The target was competence protein ComFB from Spirochaetota.

Target sequence: MDVEKNYDLSFLVSDTERMVLEELGRRLDDEIADGLCDCQDCVLDIAALALNRLKPRYHASLMGTLYAHAAEEGEYAESVRQAVAVAISKVKNNPAHS

Starting antibody Fv, numbered sequentially along each chain: VH: QITLKESGPTLVKPTQTLTLTCSFSGFDPSAPDSLVGWIRQPPGKALEWLALIILPGGYAHTTSLKTRLTISKDTSKNQVVLTMTNMDPVDTATYYCARITANEKTHSLTFSIWGQGTTVTVSS VL: ELVLTQPPSVSAAPGQKVTISCSGSSSKVEKLAISWYQQLPGTAPKLLIYDNNKRPSGIPDRFSGSKSGTSATLGITGLQTGDEADYYCGTLDLWTVEIVFGGGTELTVL

Here is the predicted structure of the unmutated complex.
């Protein structure tokens, strides 16, 4: 069975990806002004480095997504902030662009 | 069977805190998909979603008003409470509470049953 | 931020058909279910269509809904003067947990 043809996988939601991208969005302008490269490769490398440092959180249900939204504060949110900060620092020191 | 009714002050002064109560009946507040939402409508203007609460636990607020809104519940009284701080004349509107029906197959929320609304005027 | 855009007003004569559009600002709308609400003058809104094309009990079949791509359409056939109302589309942006309404469409029956 071709899973992608038979099922809509956009409803498989990653809280980790959403939170990483939101945190990166909050920081990106200031970090670019402070010397971070804003090219596609560097930005994607930051996101990937941050995601790979975090335990995944996936939801497929509507109610699961709503309950997870309400619980987004706390230690996991701090882990997201730290993972993004580390990823930015690494890419500043070793840009991914070619 | 399902009914909701808004209550609270009809006139508040600028900077005051508005507290509105939604009294509901006809559904089980302990069901995991029991949701109630708040919507407002300024005179002659469009509907604006404010907040929702999942009665067993959980909530969301519209981003633009997140710092001013609190939504809470007293399920022993079948009530949901909306609090909005720092009221301003632009917040003059009819405020509705509504039953939200969730559909897991379509990942949708719909406002299936509405209260009659309560009009709040913010004026000095 | 997801925006649903509706025409401000539409009109048609009694007995005719009218359609009201609801256009999404994002391709997200292709994946989202659209609901429609009727607000008769001086009254609370009432659910008219859910999940793009389904009618709750008590809604006559001359009201219909459809969605294609990022645009949804409410259709009303056999227009009656009692159909004069404001009509709103709405959806949940599942990924930001934000409920969004269109700006509303005033239907006049001439």
């Amino acid at each position: 069975m071709d899973v992608e043809k038979n099922y809509d996988l956009s409803f498989l939601v990653s809280d980790t990806e959403r939170m990483v991208l939101e945190e990166l969005g909050r920081r990106l302008d200031d970090e670019i002004a402070d010397g971070l490269c804003d090219c596609q490769d560097c930005v994607l490398d930051i996101a990937a480095l941050a995601l790979n440092r975090l335990k995944p959180r996936y939801h497929a249900s509507l109610m699961g997504t709503l309950y997870a939204h309400a619980a987004e504060e706390g230690e996991y949110a701090e882990s997201v902030r730290q993972a993004v900060a580390v990823a930015i620092s690494k890419v500043k020191n070793n840009p991914a662009h070619s | 069977q399902i009914t909701l009714k808004e209550s609270g002050p009809t006139l508040v002064k600028p900077t005051q805190t508005l507290t509105l109560t939604c009294s509901f009946s006809g559904f089980d507040p302990s069901a995991p998909d029991s949701l109630v939402g708040w919507i407002r409508q300024p005179p002659g203007k469009a509907l604006e979603w404010l907040a929702l609460i999942i009665l067993p636990g959980g909530y969301a607020h519209t981003t633009s008003l997140k710092t001013r809104l609190t939504i809470s519940k007293d399920t022993s009284k079948n009530q949901v409470v909306l609090t909005m701080t720092n009221m301003d004349p632009v917040d003059t509107a009819t405020y509705y509470c509504a039953r939200i029906t969730a559909n897991e197959k379509t990942h949708s929320l719909t406002f299936s049953i509405w209260g009659q609304g309560t009009t709040v005027t913010v004026s000095s | 931020e997801l925006v649903l855009t509706q025409p401000p007003s539409v009109s048609a004569a009694p007995g005719q058909k009218v359609t009201i559009s609801c256009s999404g600002s994002s391709s997200k709308v292709e994946k989202l279910a659209i609901s429609w609400y009727q607000q008769l003058p001086g009254t609370a809104p009432k659910l008219l269509i859910y999940d793009n094309n389904k009618r709750p009990s008590g809604i006559p079949d001359r009201f219909s809904g459809s969605k294609s791509g990022t645009s949804a359409t409410l259709g009303i056939t056999g227009l009656q003067t009692g159909d004069e109302a404001d009509y709103y589309c709405g959806t949940l942006d599942l990924w930001t947990v934000e409920i969004v309404f269109g700006g509303g469409t005033e239907l006049t029956v001439l």

All structures and effects on binding described here were predicted by computation, and none was measured.

## Trial 1: Heavy-chain 56 and 60, light-chain 95

Heavy-chain p.Pro56Asn/p.Ala60Ile with light-chain p.Trp95Ser left predicted binding about the same, and the starting design remained the incumbent. In CDR-H2, Ile60 reached target Leu66, His69 and Ala70, where alanine had only grazed His69, while position 56 stayed marginal. In CDR-L3, serine gave up the tryptophan's contact with target Val13 and its hydrogen bond to the backbone of target Ser10. A gain in one loop may have offset a loss in the other.

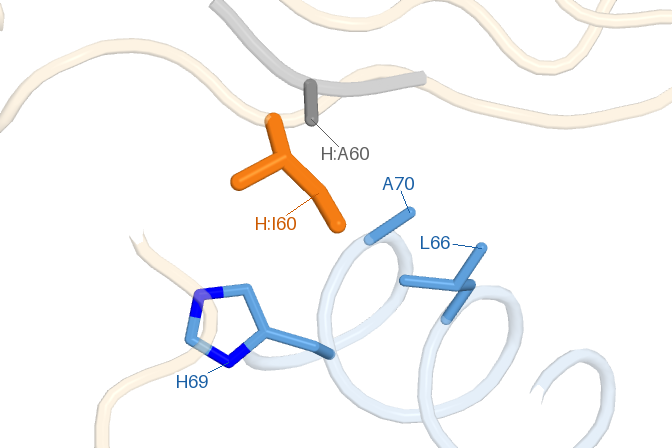
Heavy-chain p.Ala60Ile beside target Leu66, His69 and Ala70, with the old side chain gray, the new one orange and target residues blue. Dashes in these pictures mark polar contacts in a single prediction; the description keeps to bonds found in a majority of the models.

## Trial 2: Heavy-chain 59

Heavy-chain p.Tyr59Met was computed to be neutral and was not kept. The CDR-H2 tyrosine had skimmed target His69 and Ala70, and methionine skimmed only Ala70. With so little contact at stake, exchanging an aromatic ring for a flexible thioether apparently mattered little.

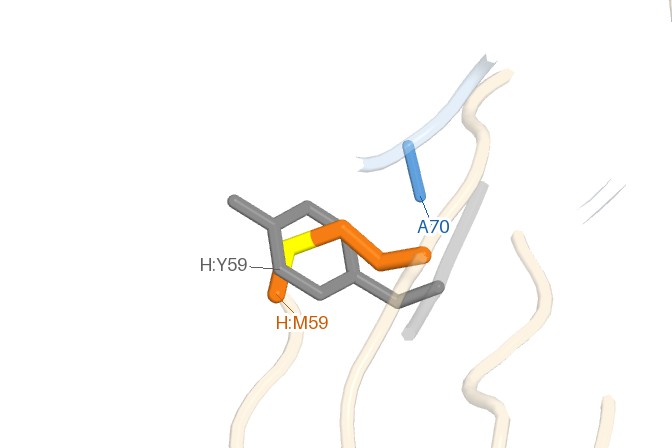
Heavy-chain p.Tyr59Met near target Ala70.

## Trial 3: Heavy-chain 33 and 35, light-chain 97

Combining heavy-chain p.Asp33Ser/p.Leu35Ile with light-chain p.Val97Ile gave an equivalent predicted binder, so the incumbent stood. Both CDR-H1 positions still lay against target Met63, and light-chain Ile97 met target Leu66 and His69 as valine had. The aliphatic exchanges were conservative, and the tolerance of serine suggested that the aspartate's charge was not essential beside a methionine.

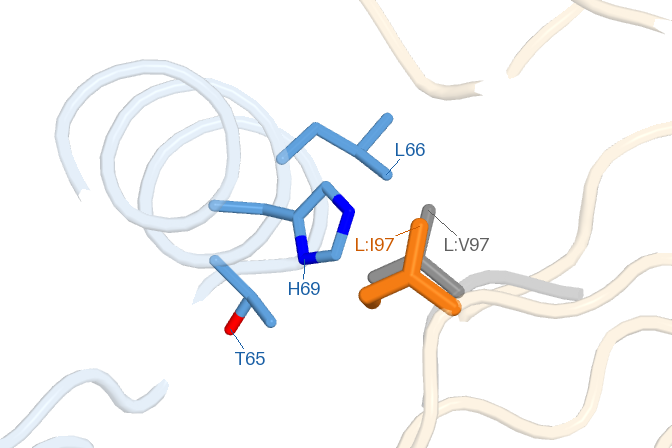
Light-chain p.Val97Ile with target Thr65, Leu66 and His69.

## Trial 4: Light-chain 32

Light-chain p.Leu32Arg was predicted to improve binding, and the variant became the incumbent. The CDR-L1 leucine had made no consistent contact, and arginine only brushed target Phe11.

The interface shifted elsewhere. Heavy-chain His107 gained contact with target Ser61, and light-chain Leu94 and Trp95 with target Val13 and Glu17, respectively. The salt bridge from light-chain Lys31 to target Asp8 disappeared, as did the hydrogen bond from Trp95 to target Ser10. Arginine may have acted indirectly, by changing how the loops settled, since its own contacts did not explain the gain.

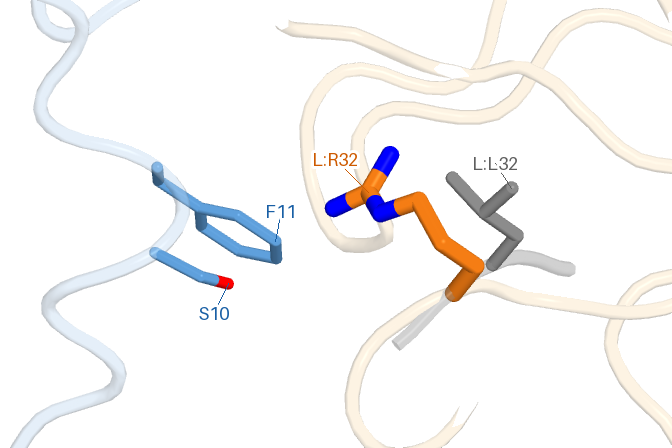
Light-chain p.Leu32Arg near target Ser10 and Phe11.

## Trial 5: Heavy-chain 59 and 60, light-chain 96

Heavy-chain p.Tyr59Met/p.Ala60Ile together with light-chain p.Thr96Trp produced a far better predicted binder, and all three substitutions were carried forward. In CDR-L3, Thr96 had scarcely reached target Arg18 and His69, whereas tryptophan rested against Arg18 and Glu22. A broad indole can cover the methylene groups of such long charged side chains, here one helical turn apart.

Heavy-chain Ile60 again engaged target Leu66, His69 and Ala70, while Met59 stayed peripheral. Heavy-chain Leu35 and Leu109 also picked up target Leu66 and Leu62, respectively. Wider nonpolar burial was a plausible cause, although this trial could not apportion the credit.

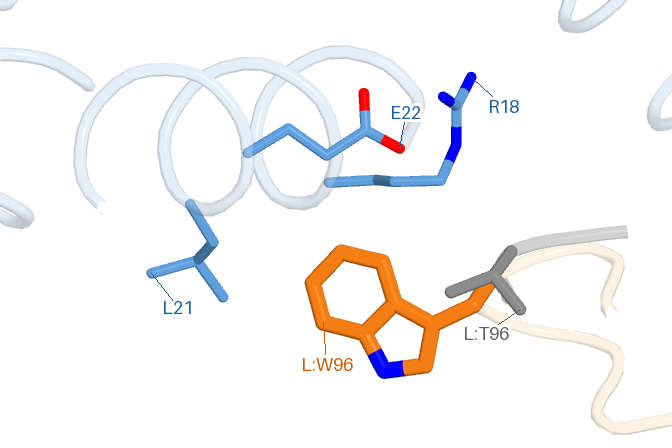
Light-chain p.Thr96Trp with target Arg18, Leu21 and Glu22.

## Trial 6: Light-chain 95

With light-chain p.Trp95Phe, the design was more likely to bind, by the model, and it replaced the incumbent. Tryptophan had spread across target Val13, Ser14, Glu17 and Arg18. Phenylalanine kept Glu17 and Arg18 and reached Leu21, while light-chain Val97 lost touch with target Leu66. The smaller, wholly nonpolar ring may have fitted this helical face better, with the leucine as a hydrophobic partner.

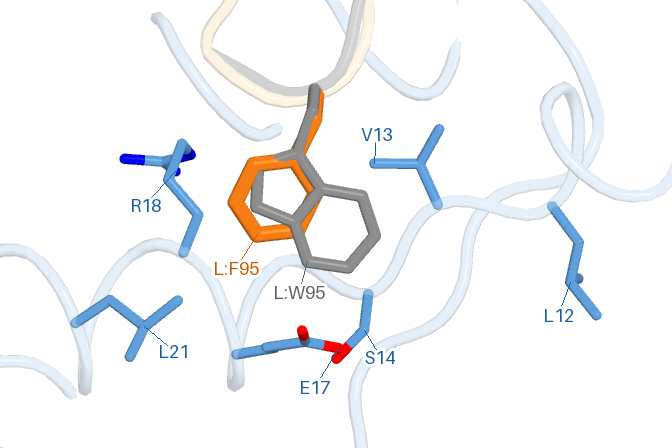
Light-chain p.Trp95Phe among target Val13, Ser14, Glu17, Arg18 and Leu21.

## Trial 7: Heavy-chain 59

Heavy-chain p.Met59Leu tied with the incumbent by the score and was set aside. Either side chain made only glancing contact with target Ala70, as expected at the rim of an interface. Light-chain Trp96 gained a backbone hydrogen bond to target His69 and heavy-chain Leu35 lost target Leu66, with no evident net effect.

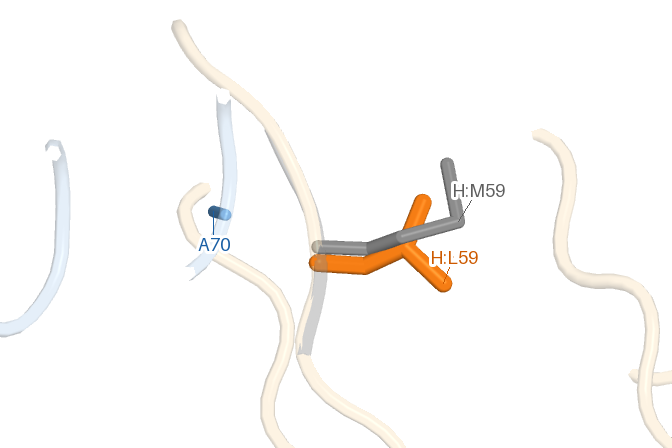
Heavy-chain p.Met59Leu beside target Ala70.

## Trial 8: Heavy-chain 107, light-chain 34 and 96

Heavy-chain p.His107Phe with light-chain p.Ile34Val/p.Trp96Thr was computed to be strongly unfavorable and was discarded. In CDR-H3, His107 had contacted target Phe11, Ser61 and Leu62 while hydrogen-bonding to the target backbone at Ala60 and Leu62. Phenylalanine occupied the same site but, lacking ring nitrogens, could make neither bond.

Light-chain Thr96 formed a backbone hydrogen bond to target His69 but surrendered the indole's contacts with Arg18, Leu21 and Glu22. Light-chain position 34 had no stable target contact in either form. The losses at 107 and 96 were both plausible causes.

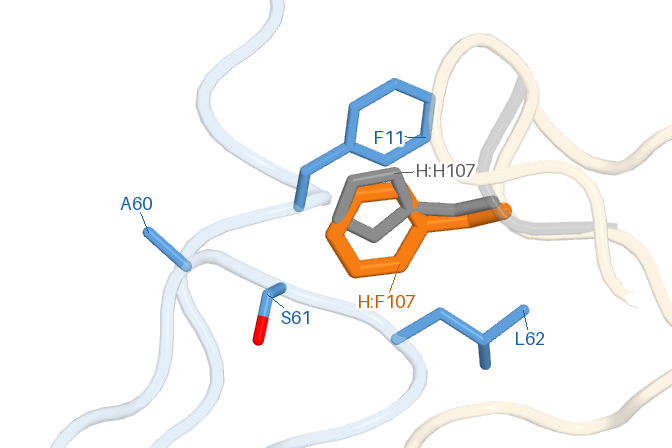
Heavy-chain p.His107Phe with target Phe11, Ala60, Ser61 and Leu62.

## Trial 9: Heavy-chain 54

Predicted binding was essentially unchanged by heavy-chain p.Ile54Leu, and the incumbent was retained. Both isomers lay against target Leu66 and Tyr67 from CDR-H2, although heavy-chain Leu35 lost its contact with Leu66. This patch seemed to accept either branching pattern in a hydrophobic side chain of that size.

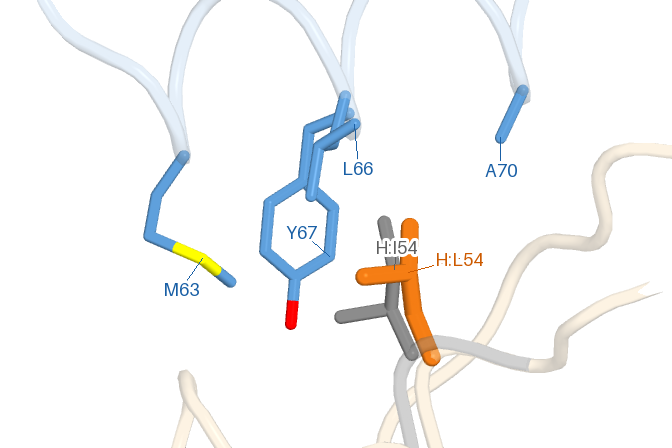
Heavy-chain p.Ile54Leu near target Met63, Leu66, Tyr67 and Ala70.

## Trial 10: Light-chain 95

Light-chain p.Phe95Arg was predicted to impair binding and was not adopted. Arginine formed a salt bridge with target Glu17 in place of the ring's packing against Glu17, Arg18 and Leu21. An ion pair must repay the cost of stripping water from both charges, and this one probably returned less than the nonpolar contact it displaced.

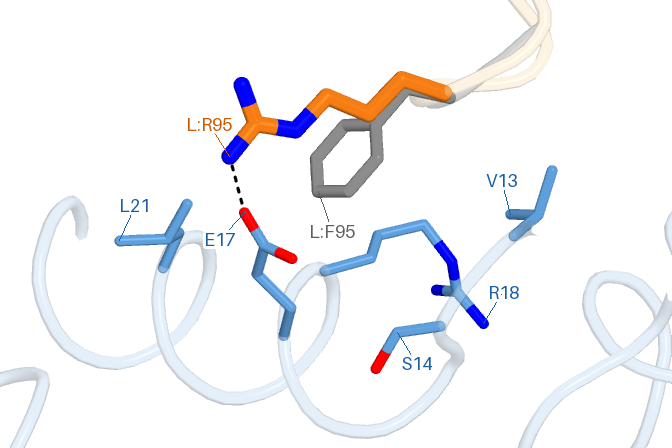
Light-chain p.Phe95Arg among target Val13, Ser14, Glu17, Arg18 and Leu21.

## Trial 11: Heavy-chain 109

The heavy-chain p.Leu109Met variant was about as likely to bind as the incumbent, by the model, so leucine stayed. From CDR-H3, leucine had touched target Leu62 and Leu66, while methionine kept only Leu66. A similarly sized nonpolar residue appeared sufficient, perhaps because other CDR-H3 residues still covered target Leu62.

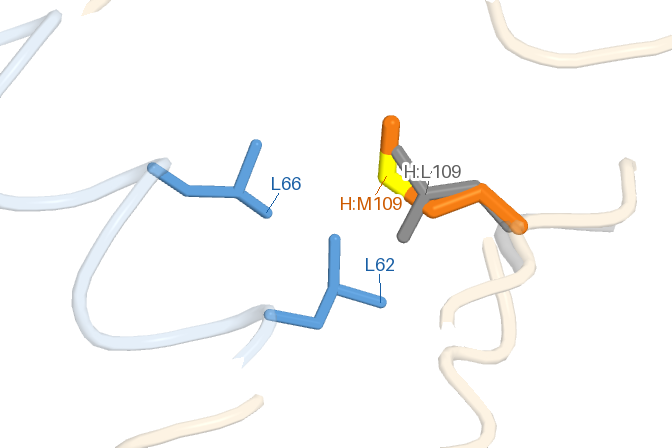
Heavy-chain p.Leu109Met beside target Leu62 and Leu66.

## Trial 12: Heavy-chain 32 and 106, light-chain 97

Heavy-chain p.Pro32Ile/p.Thr106Phe plus light-chain p.Val97Tyr yielded a much poorer predicted binder, which was dropped. Heavy-chain position 32 kept its backbone hydrogen bond to target Tyr67, and position 106 remained at the fringe of target Phe11. Light-chain Tyr97 extended beyond valine's contact with target His69 to Leu62, Thr65 and Leu66.

Meanwhile, heavy-chain His107 lost its hydrogen bond to target Leu62, heavy-chain Glu104 parted from target Ser61, and light-chain Leu94 from target Val13. The bulky tyrosine may have gained its contacts by displacing its neighbors, although it was not tested alone.

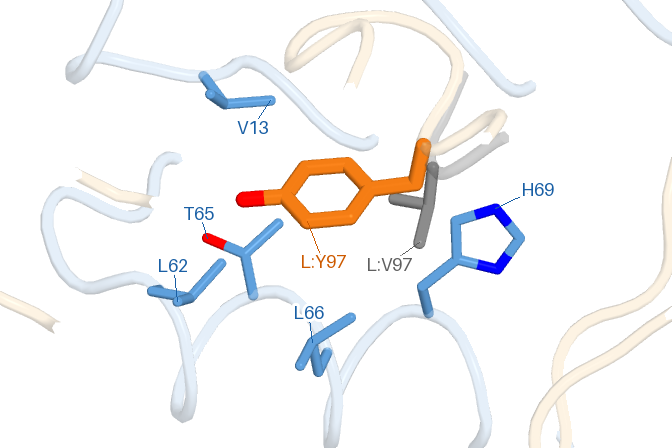
Light-chain p.Val97Tyr with target Val13, Leu62, Thr65, Leu66 and His69.

## Trial 13: Heavy-chain 58, light-chain 96 and 97

A design bearing heavy-chain p.Gly58Ile and light-chain p.Trp96Met/p.Val97Phe was far inferior by the score, leaving the incumbent in place. Light-chain Phe97 reached the same target residues as tyrosine had, and Met96 retained target Arg18 and Glu22 but not Leu21. Heavy-chain Ile58 met target Tyr67, where glycine had merely skirted Ala70.

CDR-H1 lost much of its footing: Pro32 no longer hydrogen-bonded to target Tyr67, and Asp33 and Leu35 separated from target Met63. Added bulk at 97 or 58 may have pushed the surfaces apart, and losing the indole could have compounded this.

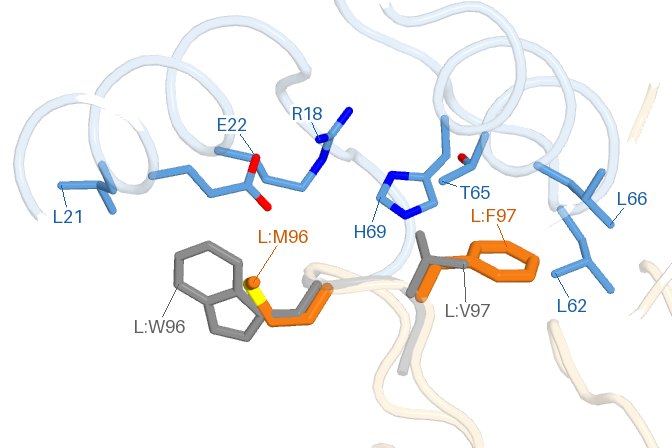
Light-chain p.Trp96Met/p.Val97Phe with target Arg18, Leu21, Glu22, Leu62, Thr65, Leu66 and His69.

## Trial 14: Heavy-chain 56

Heavy-chain p.Pro56Met made no appreciable difference to predicted binding and was not retained. Methionine, like proline, hardly reached target Tyr67, and heavy-chain Leu35 lost contact with target Leu66. The longer side chain apparently found nothing more to bury from this edge of CDR-H2.

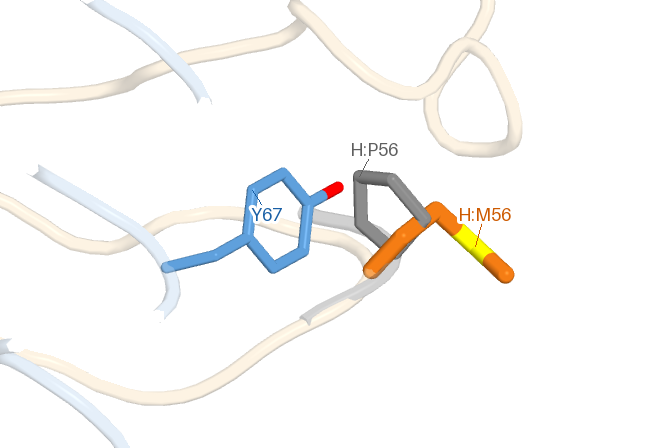
Heavy-chain p.Pro56Met near target Tyr67.

## Trial 15: Heavy-chain 59 and 107, light-chain 96

Heavy-chain p.Met59Leu/p.His107Phe with light-chain p.Trp96Thr was predicted to impair binding greatly, and the incumbent held. Heavy-chain Phe107 again lacked the hydrogen bonds to target Ala60 and Leu62, and light-chain Thr96 relinquished target Arg18, Leu21 and Glu22. New CDR-L1 contacts with target Ser10 and Phe11 did not compensate. Because Leu59 had been neutral alone, suspicion fell on the two substitutions shared with trial 8.

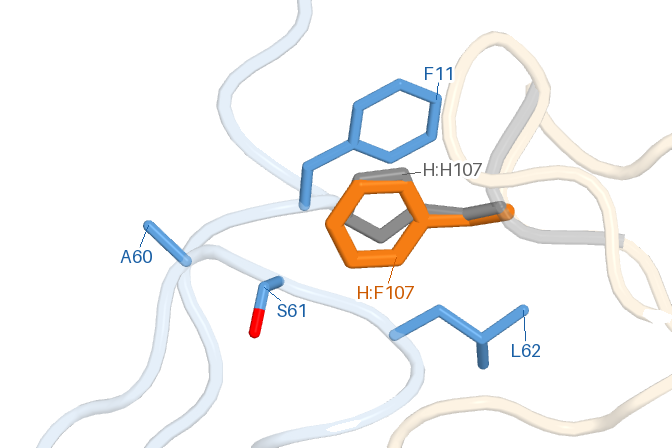
Heavy-chain p.His107Phe beside target Phe11, Ala60, Ser61 and Leu62.

## Trial 16: Light-chain 94

Light-chain p.Leu94Phe was computed to be unfavorable and was rejected. The ring kept leucine's contacts with target Phe11 and Val13 and added Leu62 and Thr65, while light-chain Arg32 gained hydrogen bonds to target Ser10. However, heavy-chain Lys66 came close to target Arg26, another positive charge. Crowding or repulsion may have outweighed the gains, but the contacts offered no clear explanation.

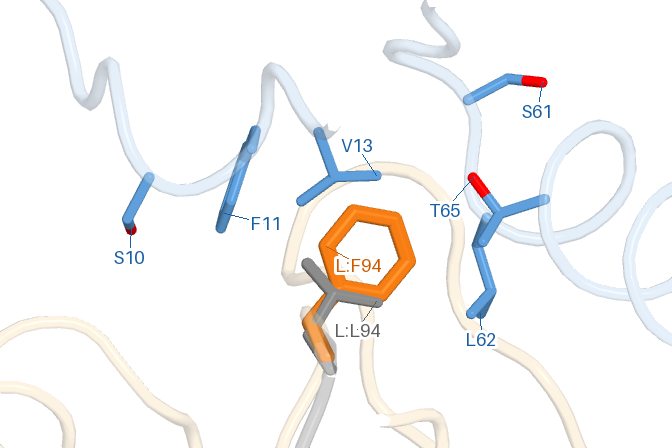
Light-chain p.Leu94Phe among target Ser10, Phe11, Val13, Leu62 and Thr65.

## Trial 17: Light-chain 96

On its own, light-chain p.Trp96Thr made the design less likely to bind, by the model, and tryptophan was kept. Contacts with target Arg18, Leu21 and Glu22 dwindled to a faint approach to Arg18 and His69, although light-chain Val97 regained target Leu66. This isolated a contribution from the indole. The penalty was smaller than in trials 8 and 15, suggesting that replacing heavy-chain His107 had carried an additional cost.

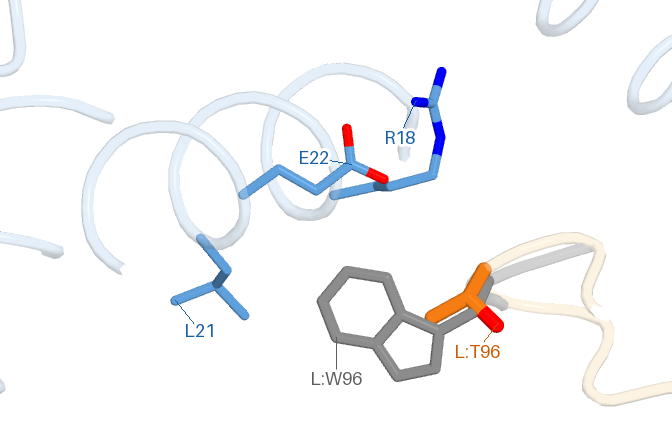
Light-chain p.Trp96Thr with target Arg18, Leu21 and Glu22.

## Trial 18: Heavy-chain 32, 35 and 60

Heavy-chain p.Pro32Ala/p.Leu35Tyr/p.Ile60Leu gave a poorer predicted binder and was not carried forward. Ala32 lost the backbone hydrogen bond to target Tyr67 and only grazed Met63, whereas Tyr35 and Leu60 kept their predecessors' partners. Heavy-chain Asp33, Glu104 and Leu109 lost contact with target Met63, Ser61 and Leu62, respectively. A loop loosened by removing proline, or crowded by tyrosine, could have accounted for this, but the substitutions were not separated.

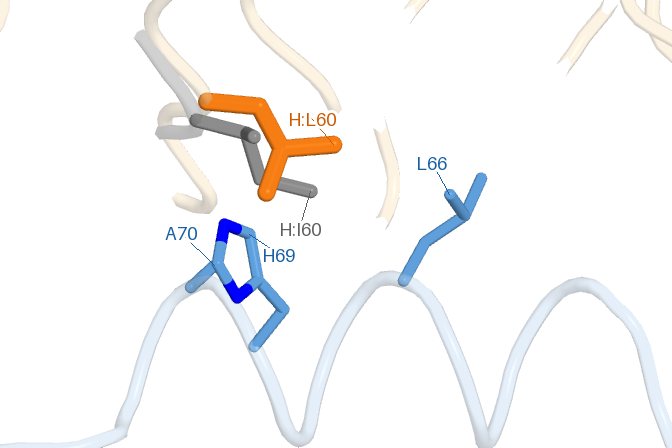
Heavy-chain p.Ile60Leu beside target Leu66, His69 and Ala70.

## The resulting design and the target's preferences

The best design was the incumbent from trial 6, a far better predicted binder than the start, with a confidently modelled interface. It carried heavy-chain p.Tyr59Met/p.Ala60Ile and light-chain p.Leu32Arg/p.Trp95Phe/p.Thr96Trp.

Final sequence: VH: QITLKESGPTLVKPTQTLTLTCSFSGFDPSAPDSLVGWIRQPPGKALEWLALIILPGGMIHTTSLKTRLTISKDTSKNQVVLTMTNMDPVDTATYYCARITANEKTHSLTFSIWGQGTTVTVSS VL: ELVLTQPPSVSAAPGQKVTISCSGSSSKVEKRAISWYQQLPGTAPKLLIYDNNKRPSGIPDRFSGSKSGTSATLGITGLQTGDEADYYCGTLDLFWVEIVFGGGTELTVL

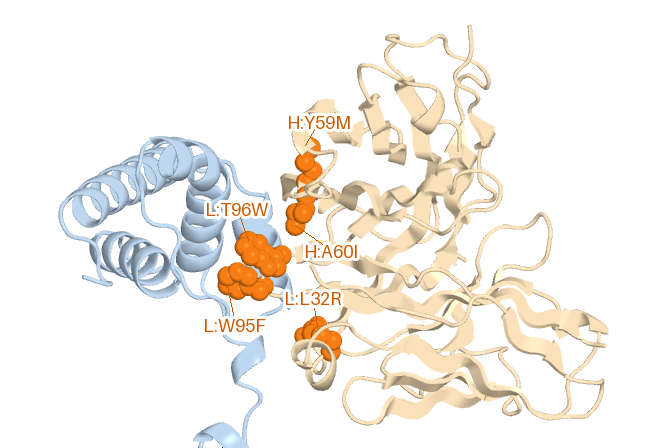
The final complex, with the target pale blue, the binder pale orange and side chains that differ from the start as orange spheres.

The predictions favored coverage of two helical surfaces. Target Glu17, Arg18, Leu21 and Glu22 were best served by aromatic rings, with phenylalanine at light-chain 95 and tryptophan at 96, each supported by single substitutions. The target stretch from Leu62 to Ala70 suited medium-sized aliphatic residues at heavy-chain 35, 54, 60 and 109. At the start of that stretch, heavy-chain Glu104 and His107 supplied hydrogen bonds to the target backbone. Arginine was preferred to leucine at light-chain 32, probably indirectly, while heavy-chain 56 and 59 tolerated the replacements tried.

The predictions argued against arginine at light-chain 95, threonine at 96 and phenylalanine in place of Leu94. They also disfavored aromatic replacements for light-chain Val97 and phenylalanine at heavy-chain 107, although only in combinations. Added bulk appeared most useful where a short side chain had left target surface uncovered, and tended to accompany poorer predicted binding where the interface was already filled.